# Exploring a minibinder interface with NEURL4

Our target was a sequence from human Neuralized-like protein 4 (NEURL4): TLEFLENHGKNILLSNGNRTATRVASYNQGIVVINQPLVPQLLVQVRIDFLNRQWTSSLVLGVITCAPERLNFPASACALKRAAWLLRGRGVFHNGLKICEKFGPNLDTCPEGTILGLRLDSSGGLHLHVNGVDQGVAVPDVPQPCHALVDLYGQCEQVTIVNP

We began with a helical minibinder of 93 residues: SDALRLFFEARRIIEEGGDPEEALKKAKEAFELFIKEGNLEFAAFTAVLIVELLKKLGKDPEEIKKWIEIAIELAEKAGNKLLVRIARKLEKE

Predicted structure:
Amino acid sequence: TLEFLENHGKNILLSNGNRTATRVASYNQGIVVINQPLVPQLLVQVRIDFLNRQWTSSLVLGVITCAPERLNFPASACALKRAAWLLRGRGVFHNGLKICEKFGPNLDTCPEGTILGLRLDSSGGLHLHVNGVDQGVAVPDVPQPCHALVDLYGQCEQVTIVNP
Amino acid sequence: SDALRLFFEARRIIEEGGDPEEALKKAKEAFELFIKEGNLEFAAFTAVLIVELLKKLGKDPEEIKKWIEIAIELAEKAGNKLLVRIARKLEKE
Repeated sequence: TLEFLENHGKNILLSNGNRTATRVASYNQGIVVINQPLVPQLLVQVRIDFLNRQWTSSLVLGVITCAPERLNFPASACALKRAAWLLRGRGVFHNGLKICEKFGPNLDTCPEGTILGLRLDSSGGLHLHVNGVDQGVAVPDVPQPCHALVDLYGQCEQVTIVNP
Repeated sequence: SDALRLFFEARRIIEEGGDPEEALKKAKEAFELFIKEGNLEFAAFTAVLIVELLKKLGKDPEEIKKWIEIAIELAEKAGNKLLVRIARKLEKE
């Protein structure tokens, strides 16, 4: 069963059988990780449940390739300097470096109710899904094993794991 | 939900330097709704917020102690180890 891992950012409260993550303070310290690694048959989906639109930046979505159970998370996902591929705004980042200026929709403008998905294809390509629609390959060859990561940053106050 | 909306409203009042009495009112309303919904994790966390507000407002130490006990009891009932740790820290302060 897909759940958020109990090792998470300090401002996160897990609920709903660890399927819902809420950032309950501040604007950061909101990193959560899915408890199972991505495999080609697995589509990990989260729904944006609550936004605070007073912020300009929103959630970050992506993968980490190191073991997440005992990792010390930084205040934000963009500060990860190792083993991370991240989608932020319209950009793609690897270990803090922007590697693609524009990919898919702008995550900073996704409204409440948006369902965001991550999966690997058979070649190790990382795909983003938005409301069930495949946006294509964001990262062409992600090392495995990797785990899906969500950073409830800025606007994003709550997400819930949903079944495809 | 209405409970979560009230909780976040209370939080924003505090973070923006607003009236802590208004924040406390909203937090108590959120607490009651979380209890009604059976959302023990958020009821416990909201009780923690209520304690912080009561301390900030200089309210009766017996009322503060009561809310600390409520927060601990709900956190333990929810089985949420992090919330238990947060709530028990309130006893030290």

The site combined strand residues of the target, including L13, S15, T22, F50 and E157, with loop residues such as V24 and S26. From binder helix 1, L4, F7 and F8 supplied nonpolar contacts, R11 and E15 hydrogen-bonded to the loop's backbone, and R12 paired with target E157. From helix 3, E41 lay against target S15, while F42 and F45 covered target L13 and V24.

All structures and effects on binding were computed, and none was measured. A script chose the substitutions, applying each set to the best design so far.

## 1. R5K, R12K and L49V

The first variant exchanged two binder arginines for lysines and shortened L49 in helix 3. Of the original residues, only R12 had a steady partner, its salt bridge to target E157.

The combination was predicted to impair binding, and we kept the starting design. The binder could no longer be placed reliably on the target. Lysine keeps the charge but lacks arginine's broad hydrogen-bonding group, which may have mattered at position 12, although the three substitutions were not separated.

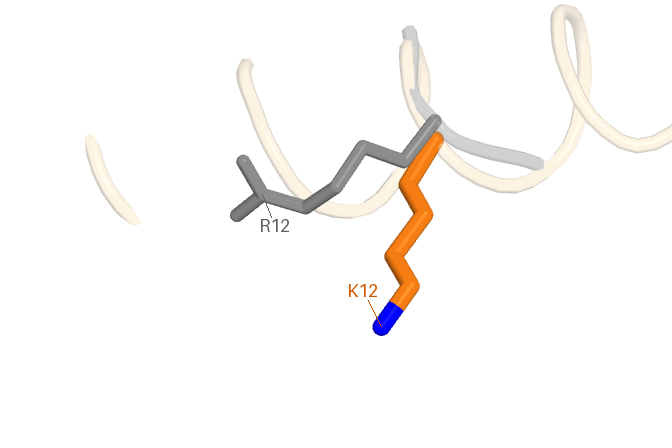
R12K, with the old binder overlaid on the new pose, the old side chain gray and the new orange; target residues, blue in other close-ups, are too distant to appear. In every panel, a dashed line is a polar contact in that particular model; the text goes by what most predictions agree on, which may be fewer bonds.

## 2. E15Y and L49V

Next, tyrosine replaced binder E15, which had hydrogen-bonded to the backbone of target S26. It came with L49V, at a position without steady target contact.

The pair was predicted to be tolerated, with no gain, and was not retained. Y15 lay against target F50 and N52 and hydrogen-bonded to N52 and E157. The binder shifted, and R11 gained contacts with target F50 and E157, while L4 lost target F50 and F7 lost target V24. Gains and losses plausibly cancelled.

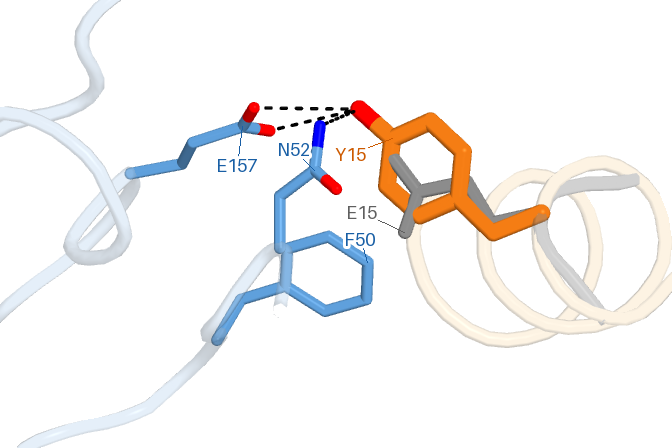
E15Y beside target F50, N52 and E157, with the old binder overlaid on the new pose.

## 3. E16R and A27M

Here the charge at position 16 in helix 1 was reversed, and A27 in helix 2 was enlarged. Neither original residue had consistently touched the target.

This variant was predicted to be advantageous and became the best design so far. R16 formed a hydrogen bond to target Q54, whereas M27 found no lasting partner. Arginine's reach offered a likely explanation, though an indirect contribution from methionine remained possible.

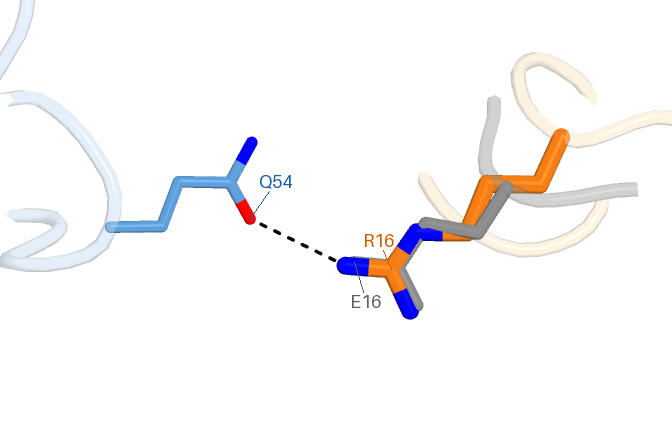
E16R with target Q54.

## 4. R16E, M27A and L49Y

This variant reverted both recent substitutions and put tyrosine at position 49. Among the outgoing residues, only R16 had engaged the target, at Q54.

The result was predicted to be severely damaging and was discarded. No dependable arrangement of the complex emerged. Since only L49Y distinguished this sequence from the start, the tyrosine was the likely cause, perhaps because its ring crowded the binder's own helices.

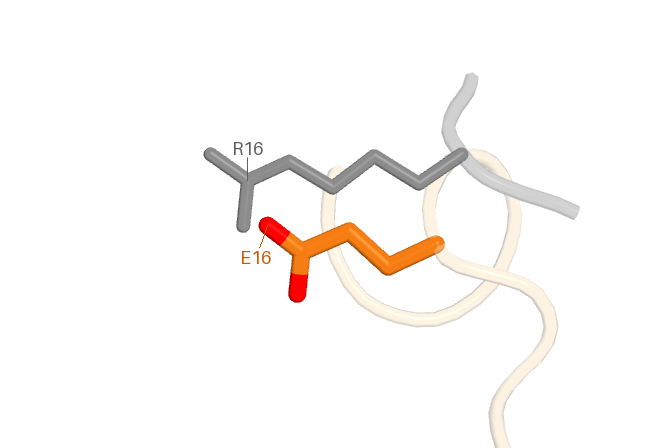
R16E, with the old binder overlaid on the new pose and no target residue near enough to draw.

## 5. R16E, M27A, F45Y and L49V

The same reversions, again removing the arginine that bonded to target Q54, now accompanied L49V and F45Y. Binder F45 had rested on target L13 and V24.

Together they were predicted to improve binding slightly, so the best design so far became the starting sequence plus F45Y and L49V. Y45 kept both nonpolar contacts, E16 only grazed target Q54, and A27 and V49 had no regular partners. These contacts did not explain the small gain.

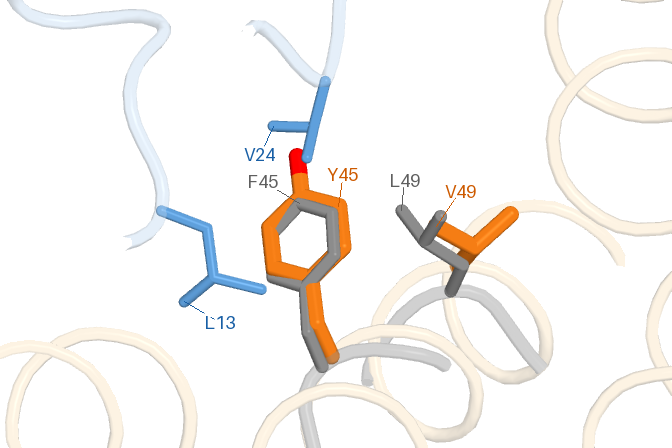
F45Y and L49V with target L13 and V24.

## 6. E15Q and Y45F

Glutamine removed the charge of binder E15, which had bonded to the backbone of target S26. Meanwhile Y45, on target L13 and V24, returned to phenylalanine.

Binding was predicted to be impaired, and neither substitution was kept. In a shifted pose, Q15 met target F50 and N52 and bonded to the backbone of L51. Binder F45 retained only target V24, while F7 and R11 lost contacts with that residue. The shift resembled that in variant 2, suggesting that position 15 influenced how the binder sat.

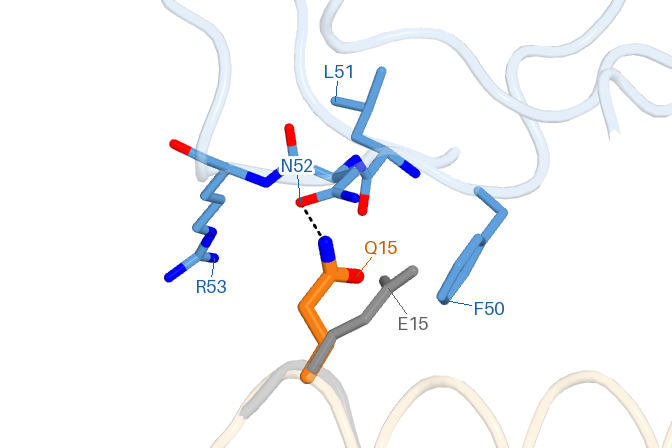
E15Q among target F50, L51, N52 and R53, with the old binder overlaid on the new pose.

## 7. R12Y and Y45F

Y45F, over target L13 and V24, was now paired with tyrosine at position 12. Binder R12 had been leaning on target N52 and forming its salt bridge with E157.

This pair was predicted to impair binding greatly and was dropped. The binder's placement was too uncertain to read new contacts. Tyrosine cannot supply a positive charge, so the lost salt bridge was a reasonable suspect, although Y45F could have contributed.

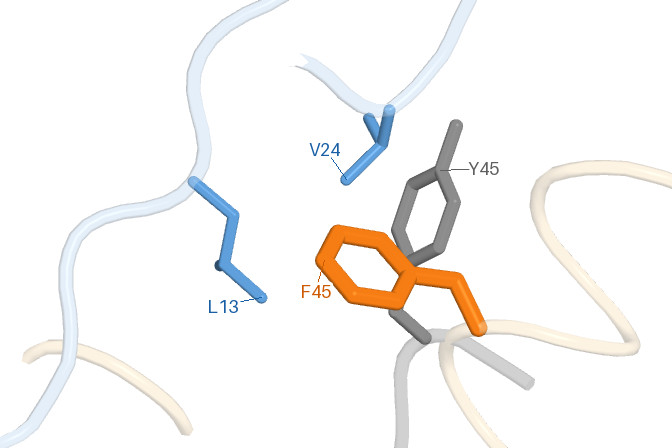
Y45F with target L13 and V24.

## 8. L4F, V48I and R85E

These substitutions fell in helices 1, 3 and 5, respectively. Binder L4 had touched target F50, while V48 and R85 had no persistent contacts across the interface.

The trio was predicted to be highly advantageous, and all three were carried forward. F4 stayed against target F50, and neither I48 nor E85 engaged the target steadily. Binder F42 gained target S15, while R11 and E15 lost their bonds to the backbone of target V24 and S26. Aromatic packing between F4 and target F50 may have helped, but no variant isolated it.

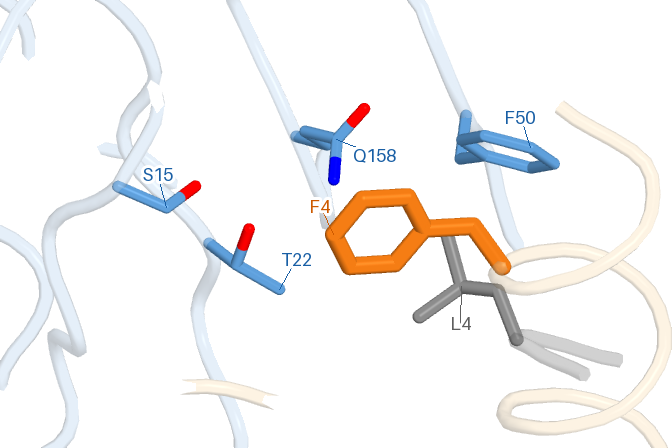
L4F with target S15, T22, F50 and Q158.

## 9. I86L

A single substitution replaced I86, a helix 5 residue without a regular target partner, with its isomer leucine.

The predicted effect was neutral, and I86 stayed. L86 also made no steady contact, which probably explained the tolerance. Elsewhere, binder R5 reached target F50 and formed a salt bridge with target E112, without evident benefit.

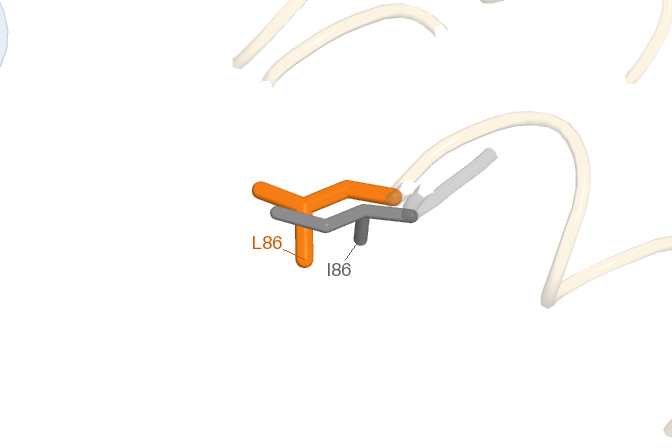
I86L, with no target residue near enough to draw.

## 10. R12E

We then came to a lone charge reversal at binder R12, the residue that lay against target N52 and paired with E157.

It was predicted to be strongly damaging, so arginine remained. E12 merely brushed target N52 and Q54, and the salt bridge was gone. Contacts gained by binder R5 and E15 did not compensate. The likely lesson was that target E157 favored arginine opposite it, consistent with the lysine and tyrosine variants.

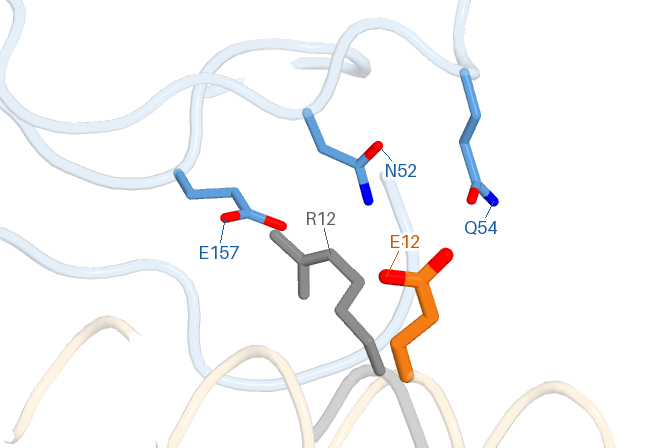
R12E with target N52, Q54 and E157.

## 11. L82W

In helix 5, the much larger tryptophan replaced L82, which had made no sustained contact with the target.

This substitution was predicted to improve binding and joined the best design so far. W82 settled against target L13, already contacted by binder F42 and Y45. Its broad ring apparently spanned a gap that leucine could not, extending the nonpolar patch.

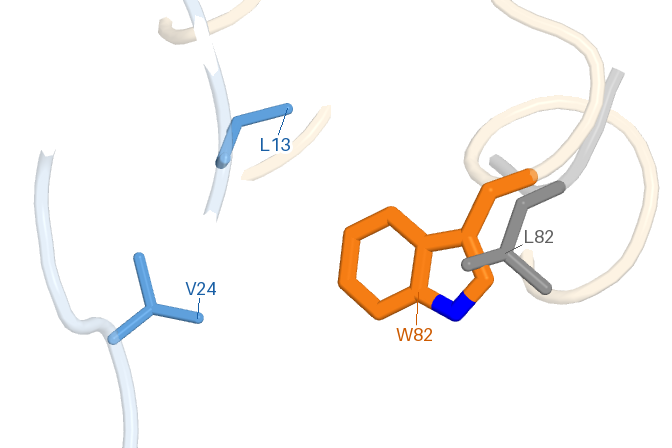
L82W with target L13 and V24.

## 12. E41D and Y45V

Two helix 3 side chains were shortened together. E41 had lain against target S15, and Y45 against target L13 and V24.

The prediction was a large impairment of binding, and the variant was set aside. D41 made only glancing contact with target L13 and L14, and V45 reached L13 but not V24. Binder R11 also lost contacts with target R23 and V24. The shorter side chains probably left this surface poorly covered, though their separate effects were unknown.

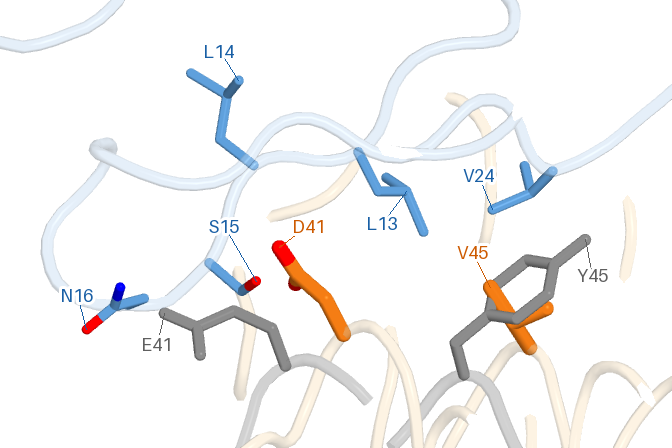
E41D and Y45V with target L13, L14, S15, N16 and V24.

## 13. Y45F, E85R and I86L

This variant removed the hydroxyl of Y45, restored arginine at 85 and put leucine at 86. Only Y45 had steady target partners, L13 and V24.

All three together were predicted to be tolerated, leaving the best design so far unchanged. F45 held both contacts, and R85 and L86 gained none. In this background, the ring at 45 seemed to matter more than its hydroxyl.

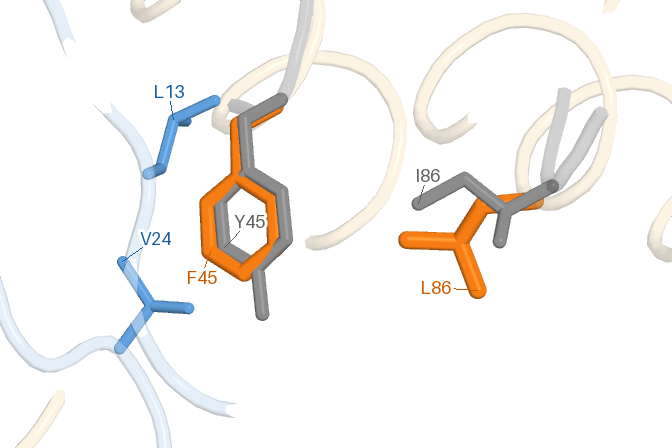
Y45F and I86L with target L13 and V24.

## 14. E9Q and I86L

Here I86L accompanied the removal of a negative charge at E9 in helix 1. Neither position had been in regular contact with the target.

Predicted binding was essentially unchanged, and the pair was not adopted. Neither new residue found a partner. Binder Y45 gained a hydrogen bond to the backbone of target V24, while E15 approached the like-charged target E157, effects that may have offset each other.

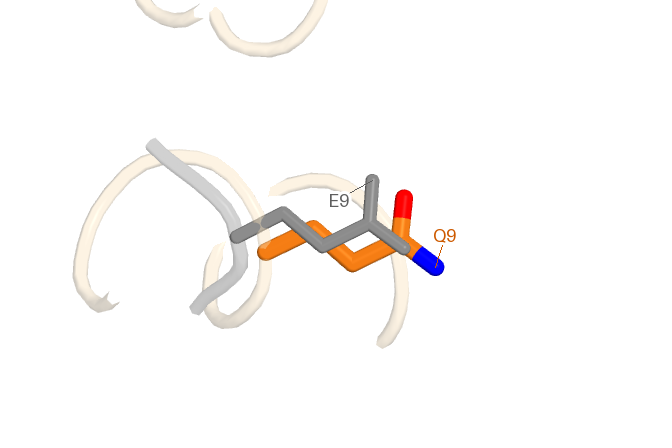
E9Q, with no target residue close enough to appear.

## 15. I48V and I86L

Two binder isoleucines, neither in steady contact with the target, became valine and leucine.

These substitutions were predicted to be tolerated but offered no advantage, so both isoleucines stayed. V48 and L86 likewise lacked target partners, and such conservative exchanges probably left the binding face intact.

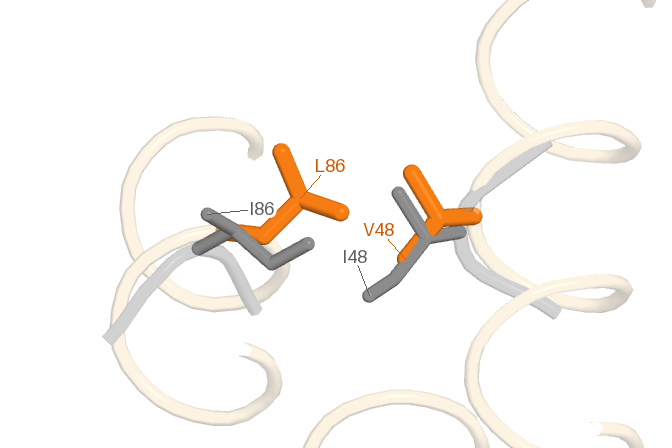
I48V and I86L, with no target residue near enough to draw.

## The resulting design and its lessons

The overall best was variant 11, carrying L4F, F45Y, V48I, L49V, L82W and R85E: SDAFRLFFEARRIIEEGGDPEEALKKAKEAFELFIKEGNLEFAAYTAIVIVELLKKLGKDPEEIKKWIEIAIELAEKAGNKWLVEIARKLEKE

It was predicted to bind far better than the starting design, and its interface was modelled with confidence.

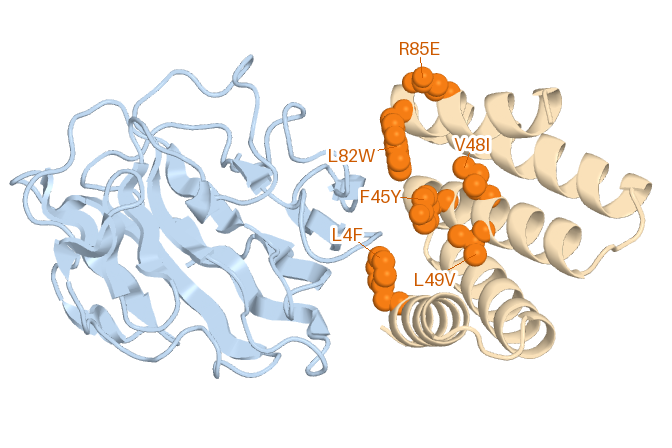
The final complex, with the target pale blue, the binder pale orange and side chains that differ from the start as orange spheres.

So what did this target want? The predictions favored aromatic side chains over two patches. Binder F4 and F8 covered target F50, while F42 and Y45 covered target L13 and V24, with W82 and L83 adding to the packing on L13. Phenylalanine could also serve at 45, and tryptophan at 82 was the only gain traced to a single substitution.

Around those patches, the predictions favored keeping arginine at 12, opposite target E157. In the final model, binder R11 also paired with E157 and bonded to the backbone of target R23 and S26, while binder E41 rested on target S15.

They argued against replacing R12, shortening positions 41 and 45 together, or placing a bulky tyrosine at 49. Variants altered at 15 shifted the binder without benefit, a reminder that a new contact had to be weighed against those it displaced.